Engineer: The target is 3-deoxy-manno-octulosonate cytidylyltransferase from Clostridia, possibly just one domain: MKIIGVIPARYSSSRLPGKPLADIFGKPMIWRVYQQVSQVKSFDEIYVATDDDRIEAVCKQYHMPVLMTGRDTPNHIHRVVVSNSL

The starting design is a 91-residue minibinder: QKIRYIIEAPSQYLGSGFYAIDKETGEKIELFRPSEKEREEFLELAREVKEEIKKRTGKDYDFEDIPLPYDLSGKFKNNKELIETIVKLFQ

Computed backbone of the complex, before any changes:
């Protein structure tokens, strides 16, 4: 059994469009999130899940595995959601 | 295969860290828990950024709208340069 970590990233998911691609000291925010998630040793594989070509391109540039969601599929691939209770 | 969900953006770490829900059992699996010091440092950064954005733009953004780089929290002698970098995204 594999445990797969999935990082959801949408271009327009917040009031700051393109938040996952926001440049912070020369690195996109999604790259910084990927670094944090990669510290978790229990994942066999880690993917960024996105519906946006711009996010996909950045993931490929930084060698972060990426899954395109909902793009060509009538039934969307099930999203992986981490519940965060504040 | 067992698939776990990861919430986007480090601001999701405020107050609790982050965890996955086991889709087969409904059980919460803790993935990360910050130390008390790490949490306090991150909250200080988050508060300072939010207040500065409000001061400069007149808008009071929610923390989930602000790209707060948890991996850089506590990496600077002070947060001023980091805050400027983040705030510029909203100007």
């Amino acid at each position: 059994m594999k445990i797969i970590g999935v990082i959801p990233a949408r271009y327009s998911s917040s009031r700051l469009p393109g938040k996952p691609l926001a440049d912070i000291f020369g690195k996109p925010m999604i790259w910084r999130v990927y670094q944090q998630v990669s510290q978790v040793k229990s994942f066999d594989e880690i993917y960024v899940a996105t519906d946006d070509d711009r996010i996909e391109a950045v993931c490929k540039q930084y060698h972060m595995p990426v899954l395109m969601t909902g793009r060509d599929t009538p039934n969307h691939i099930h999203r992986v959601v981490v519940s965060n209770s504040l | 295969q067992k698939i776990r969900y990861i919430i986007e953006a480090p601001s999701q770490y405020l107050g609790s860290g982050f965890y996955a829900i086991d889709k087969e059992t409904g059980e919460k699996i803790e993935l990360f828990r910050p130390s008390e010091k790490e949490r306090e440092e991150f909250l200080e950064l988050a508060r300072e950024v939010k207040e500065e954005i409000k001061k400069r733009t007149g808008k009071d953004y929610d923390f989930e709208d602000i790209p707060l780089p948890y991996d850089l929290s506590g990496k600077f002698k002070n947060n001023k340069e980091l805050i400027e970098t983040i705030v510029k995204l909203f100007q």

How does it sit?

Analyst: Its first strand pairs with the target's K2 to V6 strand through backbone hydrogen bonds. A long binder loop runs across target R15, K19, I24 and R32, and the binder's second helix rests on target L16, A22 and F25. Nothing here is measured in a lab: structures and effects alike are computed predictions.

Engineer: Binder E64, in the long loop, hydrogen-bonds through its backbone to target K19. Should I expect E64D to leave binding intact, or change it?

Analyst: Change it, for the better, by prediction, so this mutant becomes the reference we build on. D64 keeps the bond and the charge, while binder E8 loses contact with target P8. The contacts don't explain the gain.

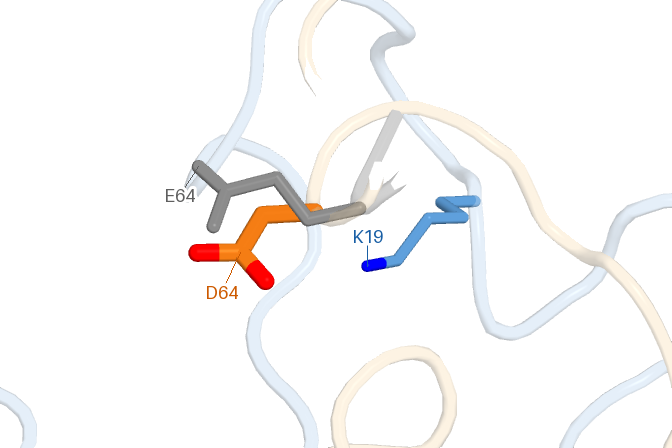
E64D beside target K19, with the old side chain gray, the new one orange and target residues blue. In every panel, a dashed line is a polar contact in that particular model; the discussion ignores those that don't recur across predictions.

Engineer: Binder A9, in a loop, has no steady target contact. Should I expect A9E to boost binding?

Analyst: No, expect essentially no change. The glutamate only grazes target P8, probably too little to matter. The reference stays.

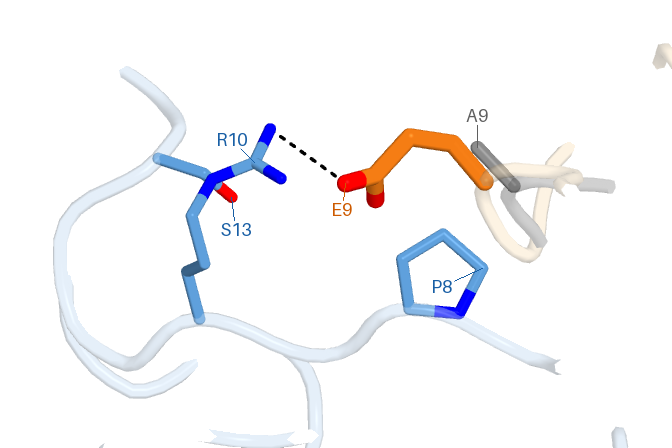
A9E with target P8, R10 and S13.

Engineer: Binder K2 lies against target M1, loop residue F32 brushes target V40, and helix residue T85 rests on target F25. Would ordering K2I/F32L/T85E give me a better binder than I have now?

Analyst: Yes, a better binder is predicted, and it becomes the reference. I2 grazes target K2 and H76, and L32 meets target Q39. E85 lies against target I24 and F25 and hydrogen-bonds to the latter's backbone. That bond may outweigh repulsion from nearby target D23, but no single replacement can take the credit.

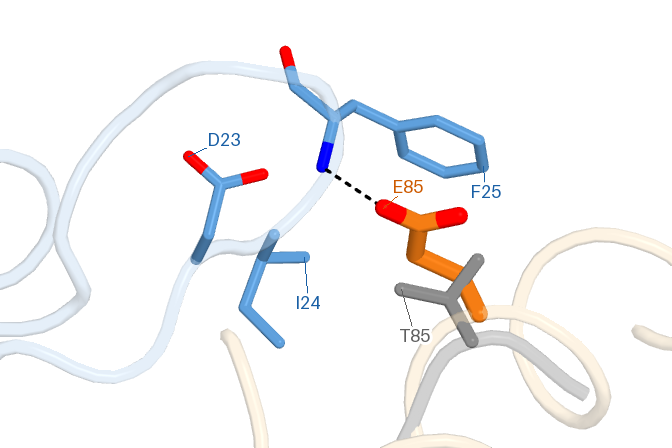
T85E with target D23, I24 and F25.

Engineer: Binder loop residue K23 skims target V80, and E85 holds the backbone of target F25. What does K23P/E85T do to affinity?

Analyst: Reduces it greatly, in the prediction. P23 skims target H76, and T85 only brushes target D23, I24 and F25. The missing hydrogen bond is a plausible cause, though proline could also strain its loop.

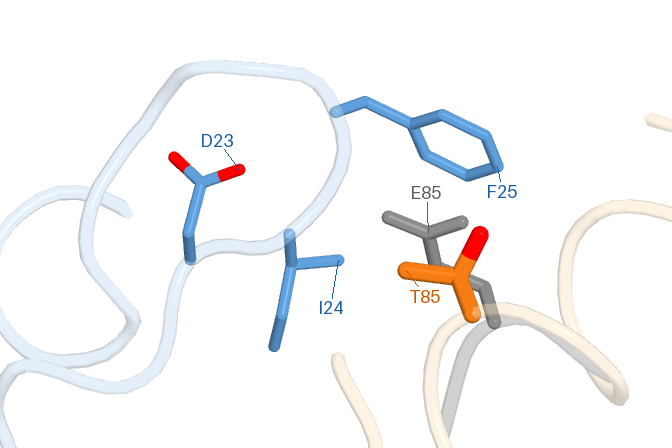
E85T with target D23, I24 and F25.

Engineer: Binder strand residue I6 sits on target V6 and P8. In the loops, E24 has no steady contact and Y61 leans on target R15. Should I expect I6T/E24G/Y61F to leave binding intact?

Analyst: Expect a large change for the worse. T6 keeps target P8 but loses target V6, G24 makes no steady contact, and F61 still meets target R15. A small polar residue may suit that hydrophobic strand poorly, though the other replacements could contribute.

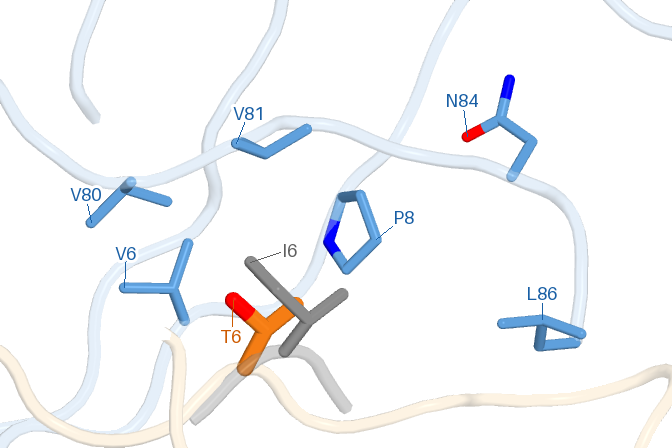
I6T with target V6, P8, V80, V81, N84 and L86.

Engineer: Binder E85 touches the hydrophobic target residues I24 and F25. Should I expect E85F alone to boost binding?

Analyst: No, expect a steep decline. The mutant cannot be placed on the target with confidence, so its contacts are unknown. This isolates position 85: a ring may be too bulky there, and it cannot supply glutamate's hydrogen bond.

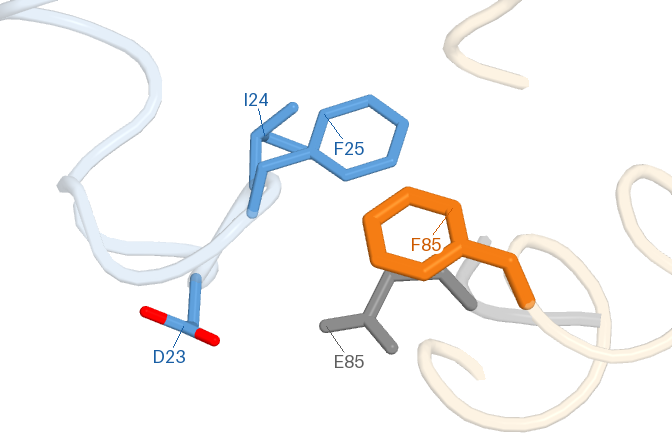
E85F with target D23, I24 and F25.

Engineer: Binder F76, in a loop, shares target F25 with E85. Would ordering F76W/E85I give me a better binder?

Analyst: No, a worse one is predicted. Both new side chains touch target F25, but the bond to its backbone disappears, as does binder D71's salt bridge with target R32. Hydrophobic contact apparently fails to replace those polar links.

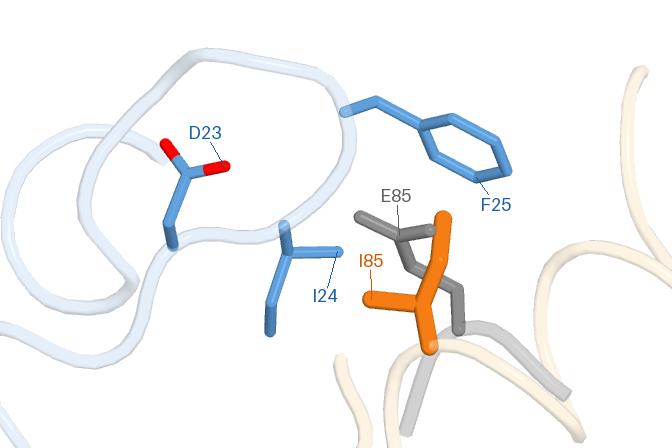
E85I with target D23, I24 and F25.

Engineer: In the binder's first strand, I3 lightly touches target I4, H76 and V80, while I6 sits on target V6 and P8. What does I3K/I6F do to affinity?

Analyst: Raises it, as modelled, making this the reference. K3 lies along target M1 and forms backbone hydrogen bonds with target K2 and I4, while F6 meets target V6 and V80. K3 has the role binder position 2 has in the starting design, suggesting that the pair favors a strand pairing shifted by one residue.

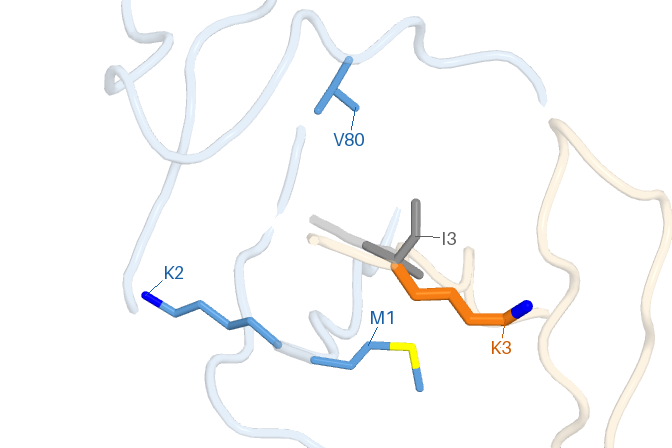
I3K with target M1, K2 and V80.

Engineer: In the long loop, binder D62 grazes target R15 and D64 bonds to target K19. Should I expect D62A/D64S to leave binding intact, or change it?

Analyst: Leave it intact, by prediction, so the reference stays. A62 has no steady contact, and S64 keeps the bond. That bond uses the binder's backbone, which probably explains the tolerance.

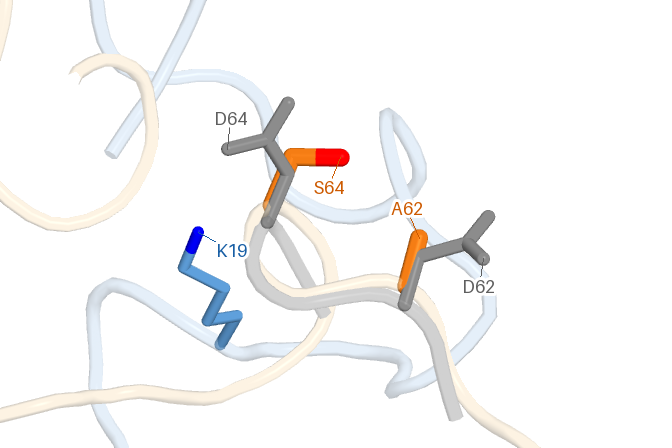
D64S and D62A with target K19.

Engineer: With binder D64 bonded to target K19 and E85 to target F25, should I expect D64Q/E85L to boost binding?

Analyst: No, expect a large decline. Q64 retains its backbone bond, whereas L85 touches target F25 without bonding to it. Several distant contacts also go. Position 85 is the likelier culprit, since leucine's side chain cannot accept a hydrogen bond.

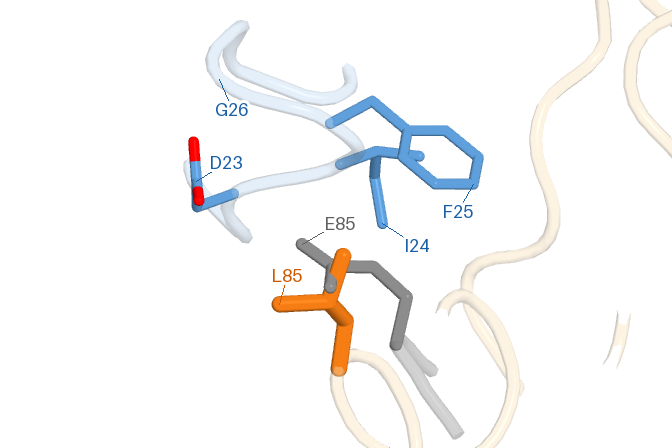
E85L with target D23, I24, F25 and G26.

Engineer: Binder loop residue D65 rests on target R15 and bonds to its backbone, much as E85 does with target F25. Would ordering D65P/E85V give me a better binder?

Analyst: No, a much worse one is predicted, with no reliable placement to inspect. Both replacements remove carboxylates that hold the target backbone, which may release two anchors at once.

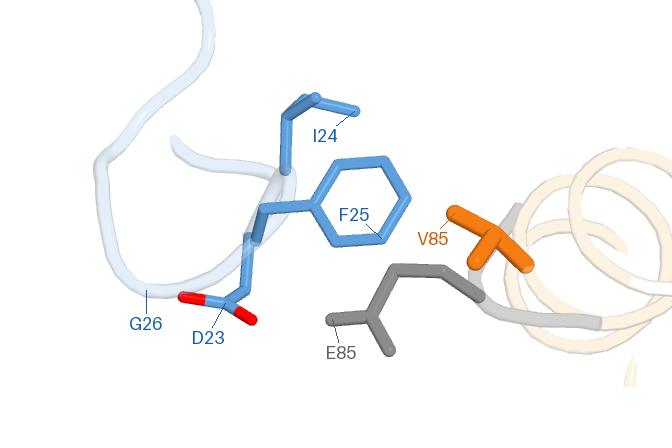
E85V with target D23, I24, F25 and G26.

Engineer: Binder Y5 lies against target I3 and F43 and pairs with the backbone of target I4 and V6. F90, on the second helix, touches target L16. What does Y5Q/F90Y do to affinity?

Analyst: Reduces it sharply in the prediction, and the binder shifts. Q5 keeps only the bond to target I4, and neighboring strand bonds are lost, while Y90 still meets target L16. The ring at position 5 may hold the strand in place, though its effect isn't isolated.

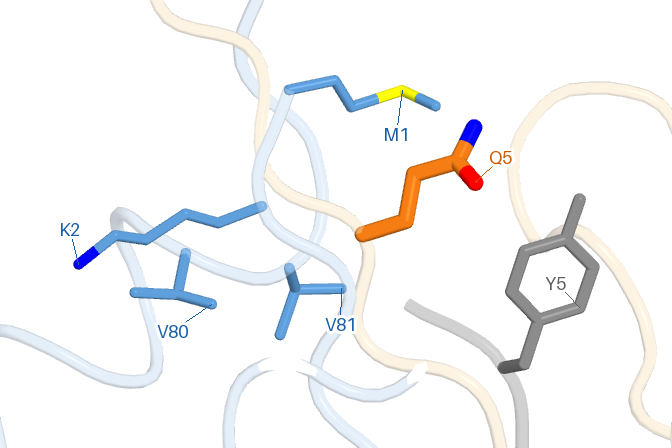
Y5Q with target M1, K2, V80 and V81, the old binder laid onto the new pose.

Engineer: Binder loop residue K59 just reaches target R15. Should I expect K59Q to leave binding intact, or change it?

Analyst: Leave it intact, as computed. Q59 gains a hydrogen bond to target R15, but competition from water may make such a bond worth little. The reference stays.

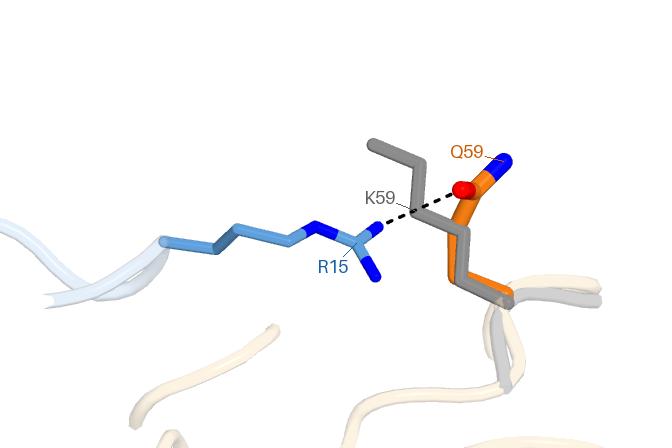
K59Q with target R15.

Engineer: Binder Y61 leans on target R15, D62 grazes it, and P67 nestles among target L16, K19, A22 and M29. Should I expect Y61F/D62M/P67M to boost binding?

Analyst: No, expect a severe decline. M62 meets target R15, but F61 loses steady contact and M67 moves to target V33 and L86. Binder D65 also loses its bond to the target backbone. The loop seems to rearrange, perhaps for want of proline's rigidity.

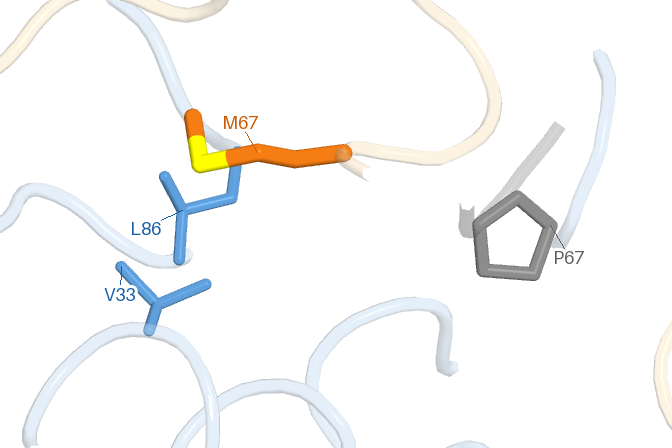
P67M with target V33 and L86, the old binder laid onto the new pose.

Engineer: In this reference, binder A9 touches target L86, and F90 touches target L16. Would ordering A9L/F90Y give me a better binder?

Analyst: No, a worse one is predicted. L9 only skims target V33, while Y90 stays on target L16. Leucine may fit poorly, or the added hydroxyl may be unwelcome at a hydrophobic contact. Both mutants carrying F90Y decline, but neither isolates it.

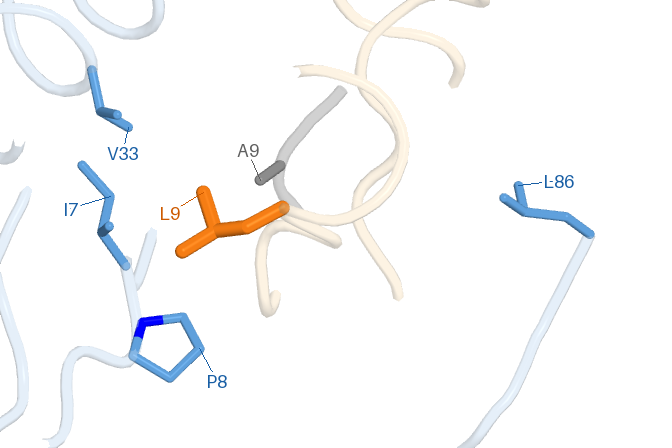
A9L with target I7, P8, V33 and L86.

Engineer: Binder L32 covers target Q36 and V40, E85 holds target I24 and F25, and its helix neighbor L89 meets target A22. What does L32Y/E85T/L89I do to affinity?

Analyst: Reduces it greatly, as modelled. I89 reaches target L16 and A22, but Y32 has no steady contact and T85 keeps only target I24. Binder D71's salt bridge also goes. Those losses probably outweigh the added packing.

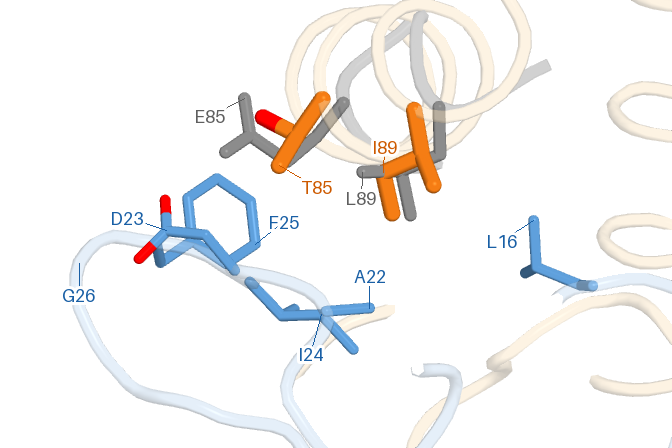
E85T and L89I with target L16, A22, D23, I24, F25 and G26.

Engineer: Binder Y5 lies on target I3 and F43, and D64 bonds to target K19. Should I expect Y5F/D64N to leave binding intact, or change it?

Analyst: Leave it intact, by prediction, so the reference stays. F5 preserves the packing and strand pairing, and N64 keeps its backbone bond. Set beside Y5Q, this suggests that the ring matters more than the hydroxyl.

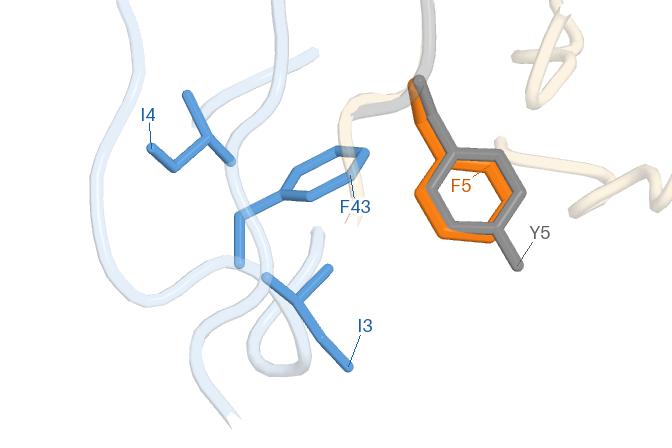
Y5F with target I3, I4 and F43.

Engineer: Binder R4 touches and hydrogen-bonds to target H78. F18, on the second strand, covers target V33, Q36 and V37. Should I expect R4I/F18Y to boost binding?

Analyst: Yes, a boost is predicted, and this becomes the reference. Binder I4 settles against target I4, I77 and V81, while Y18 keeps the same partners. Isoleucine plausibly suits that hydrophobic cluster better than arginine, though the two replacements aren't separated.

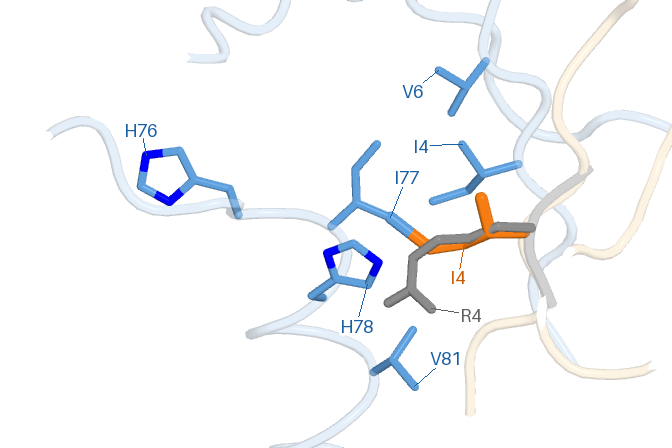
R4I with target I4, V6, H76, I77, H78 and V81.

Engineer: Which design is best overall?

Analyst: That last mutant, which carries K2I/I3K/R4I/I6F/F18Y/F32L/E64D/T85E. Its interface is confidently modelled, and it is predicted to bind far better than the start. Its sequence is: QIKIYFIEAPSQYLGSGYYAIDKETGEKIELLRPSEKEREEFLELAREVKEEIKKRTGKDYDFDDIPLPYDLSGKFKNNKELIEEIVKLFQ

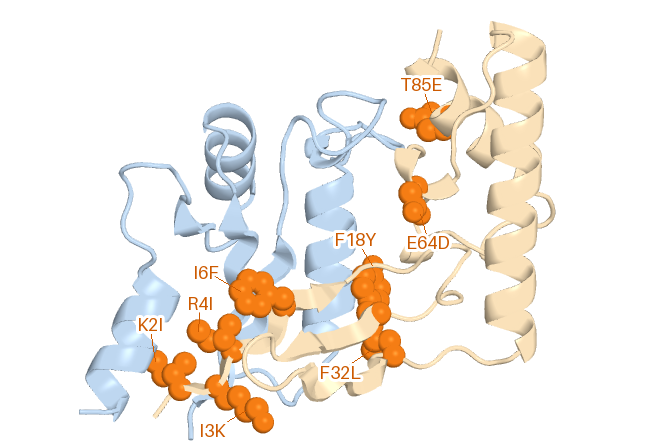
The final complex, with the target pale blue, the binder pale orange and side chains that differ from the start as orange spheres.

Engineer: What does this target want from a binder?

Analyst: The predictions favor a strand that pairs with target K2, I4 and V6 through binder positions 1, 3, 5 and 7, with hydrophobic side chains on both faces. On one face, an aromatic ring at 5 and isoleucine at 7 meet target F43. On the other, isoleucines at 2 and 4 reach target I77, V80 and V81, with phenylalanine at 6 on target V6. Binder Y18, L31 and L32 cover the target's V33 to F43 stretch.

In the long loop, the favored designs keep binder D65 on the backbone of target R15, P67 tucked beside target L16 and M29, and D71 paired with target R32. Binder L72 and F76 flank target F25, while L89 and F90 cover target A22 and L16. The best-supported preference is glutamate at binder 85, bonded to the backbone of target F25: every mutant that removes it fares worse, although only E85F changes it alone.

The predictions argue against hydrophobic residues or threonine at 85 and, less directly, against small polar residues at 5 or 6, losing proline at 67, or tyrosine at 90. Binder positions 59 and 64 appear more forgiving, and an extra hydrogen bond alone need not improve predicted binding.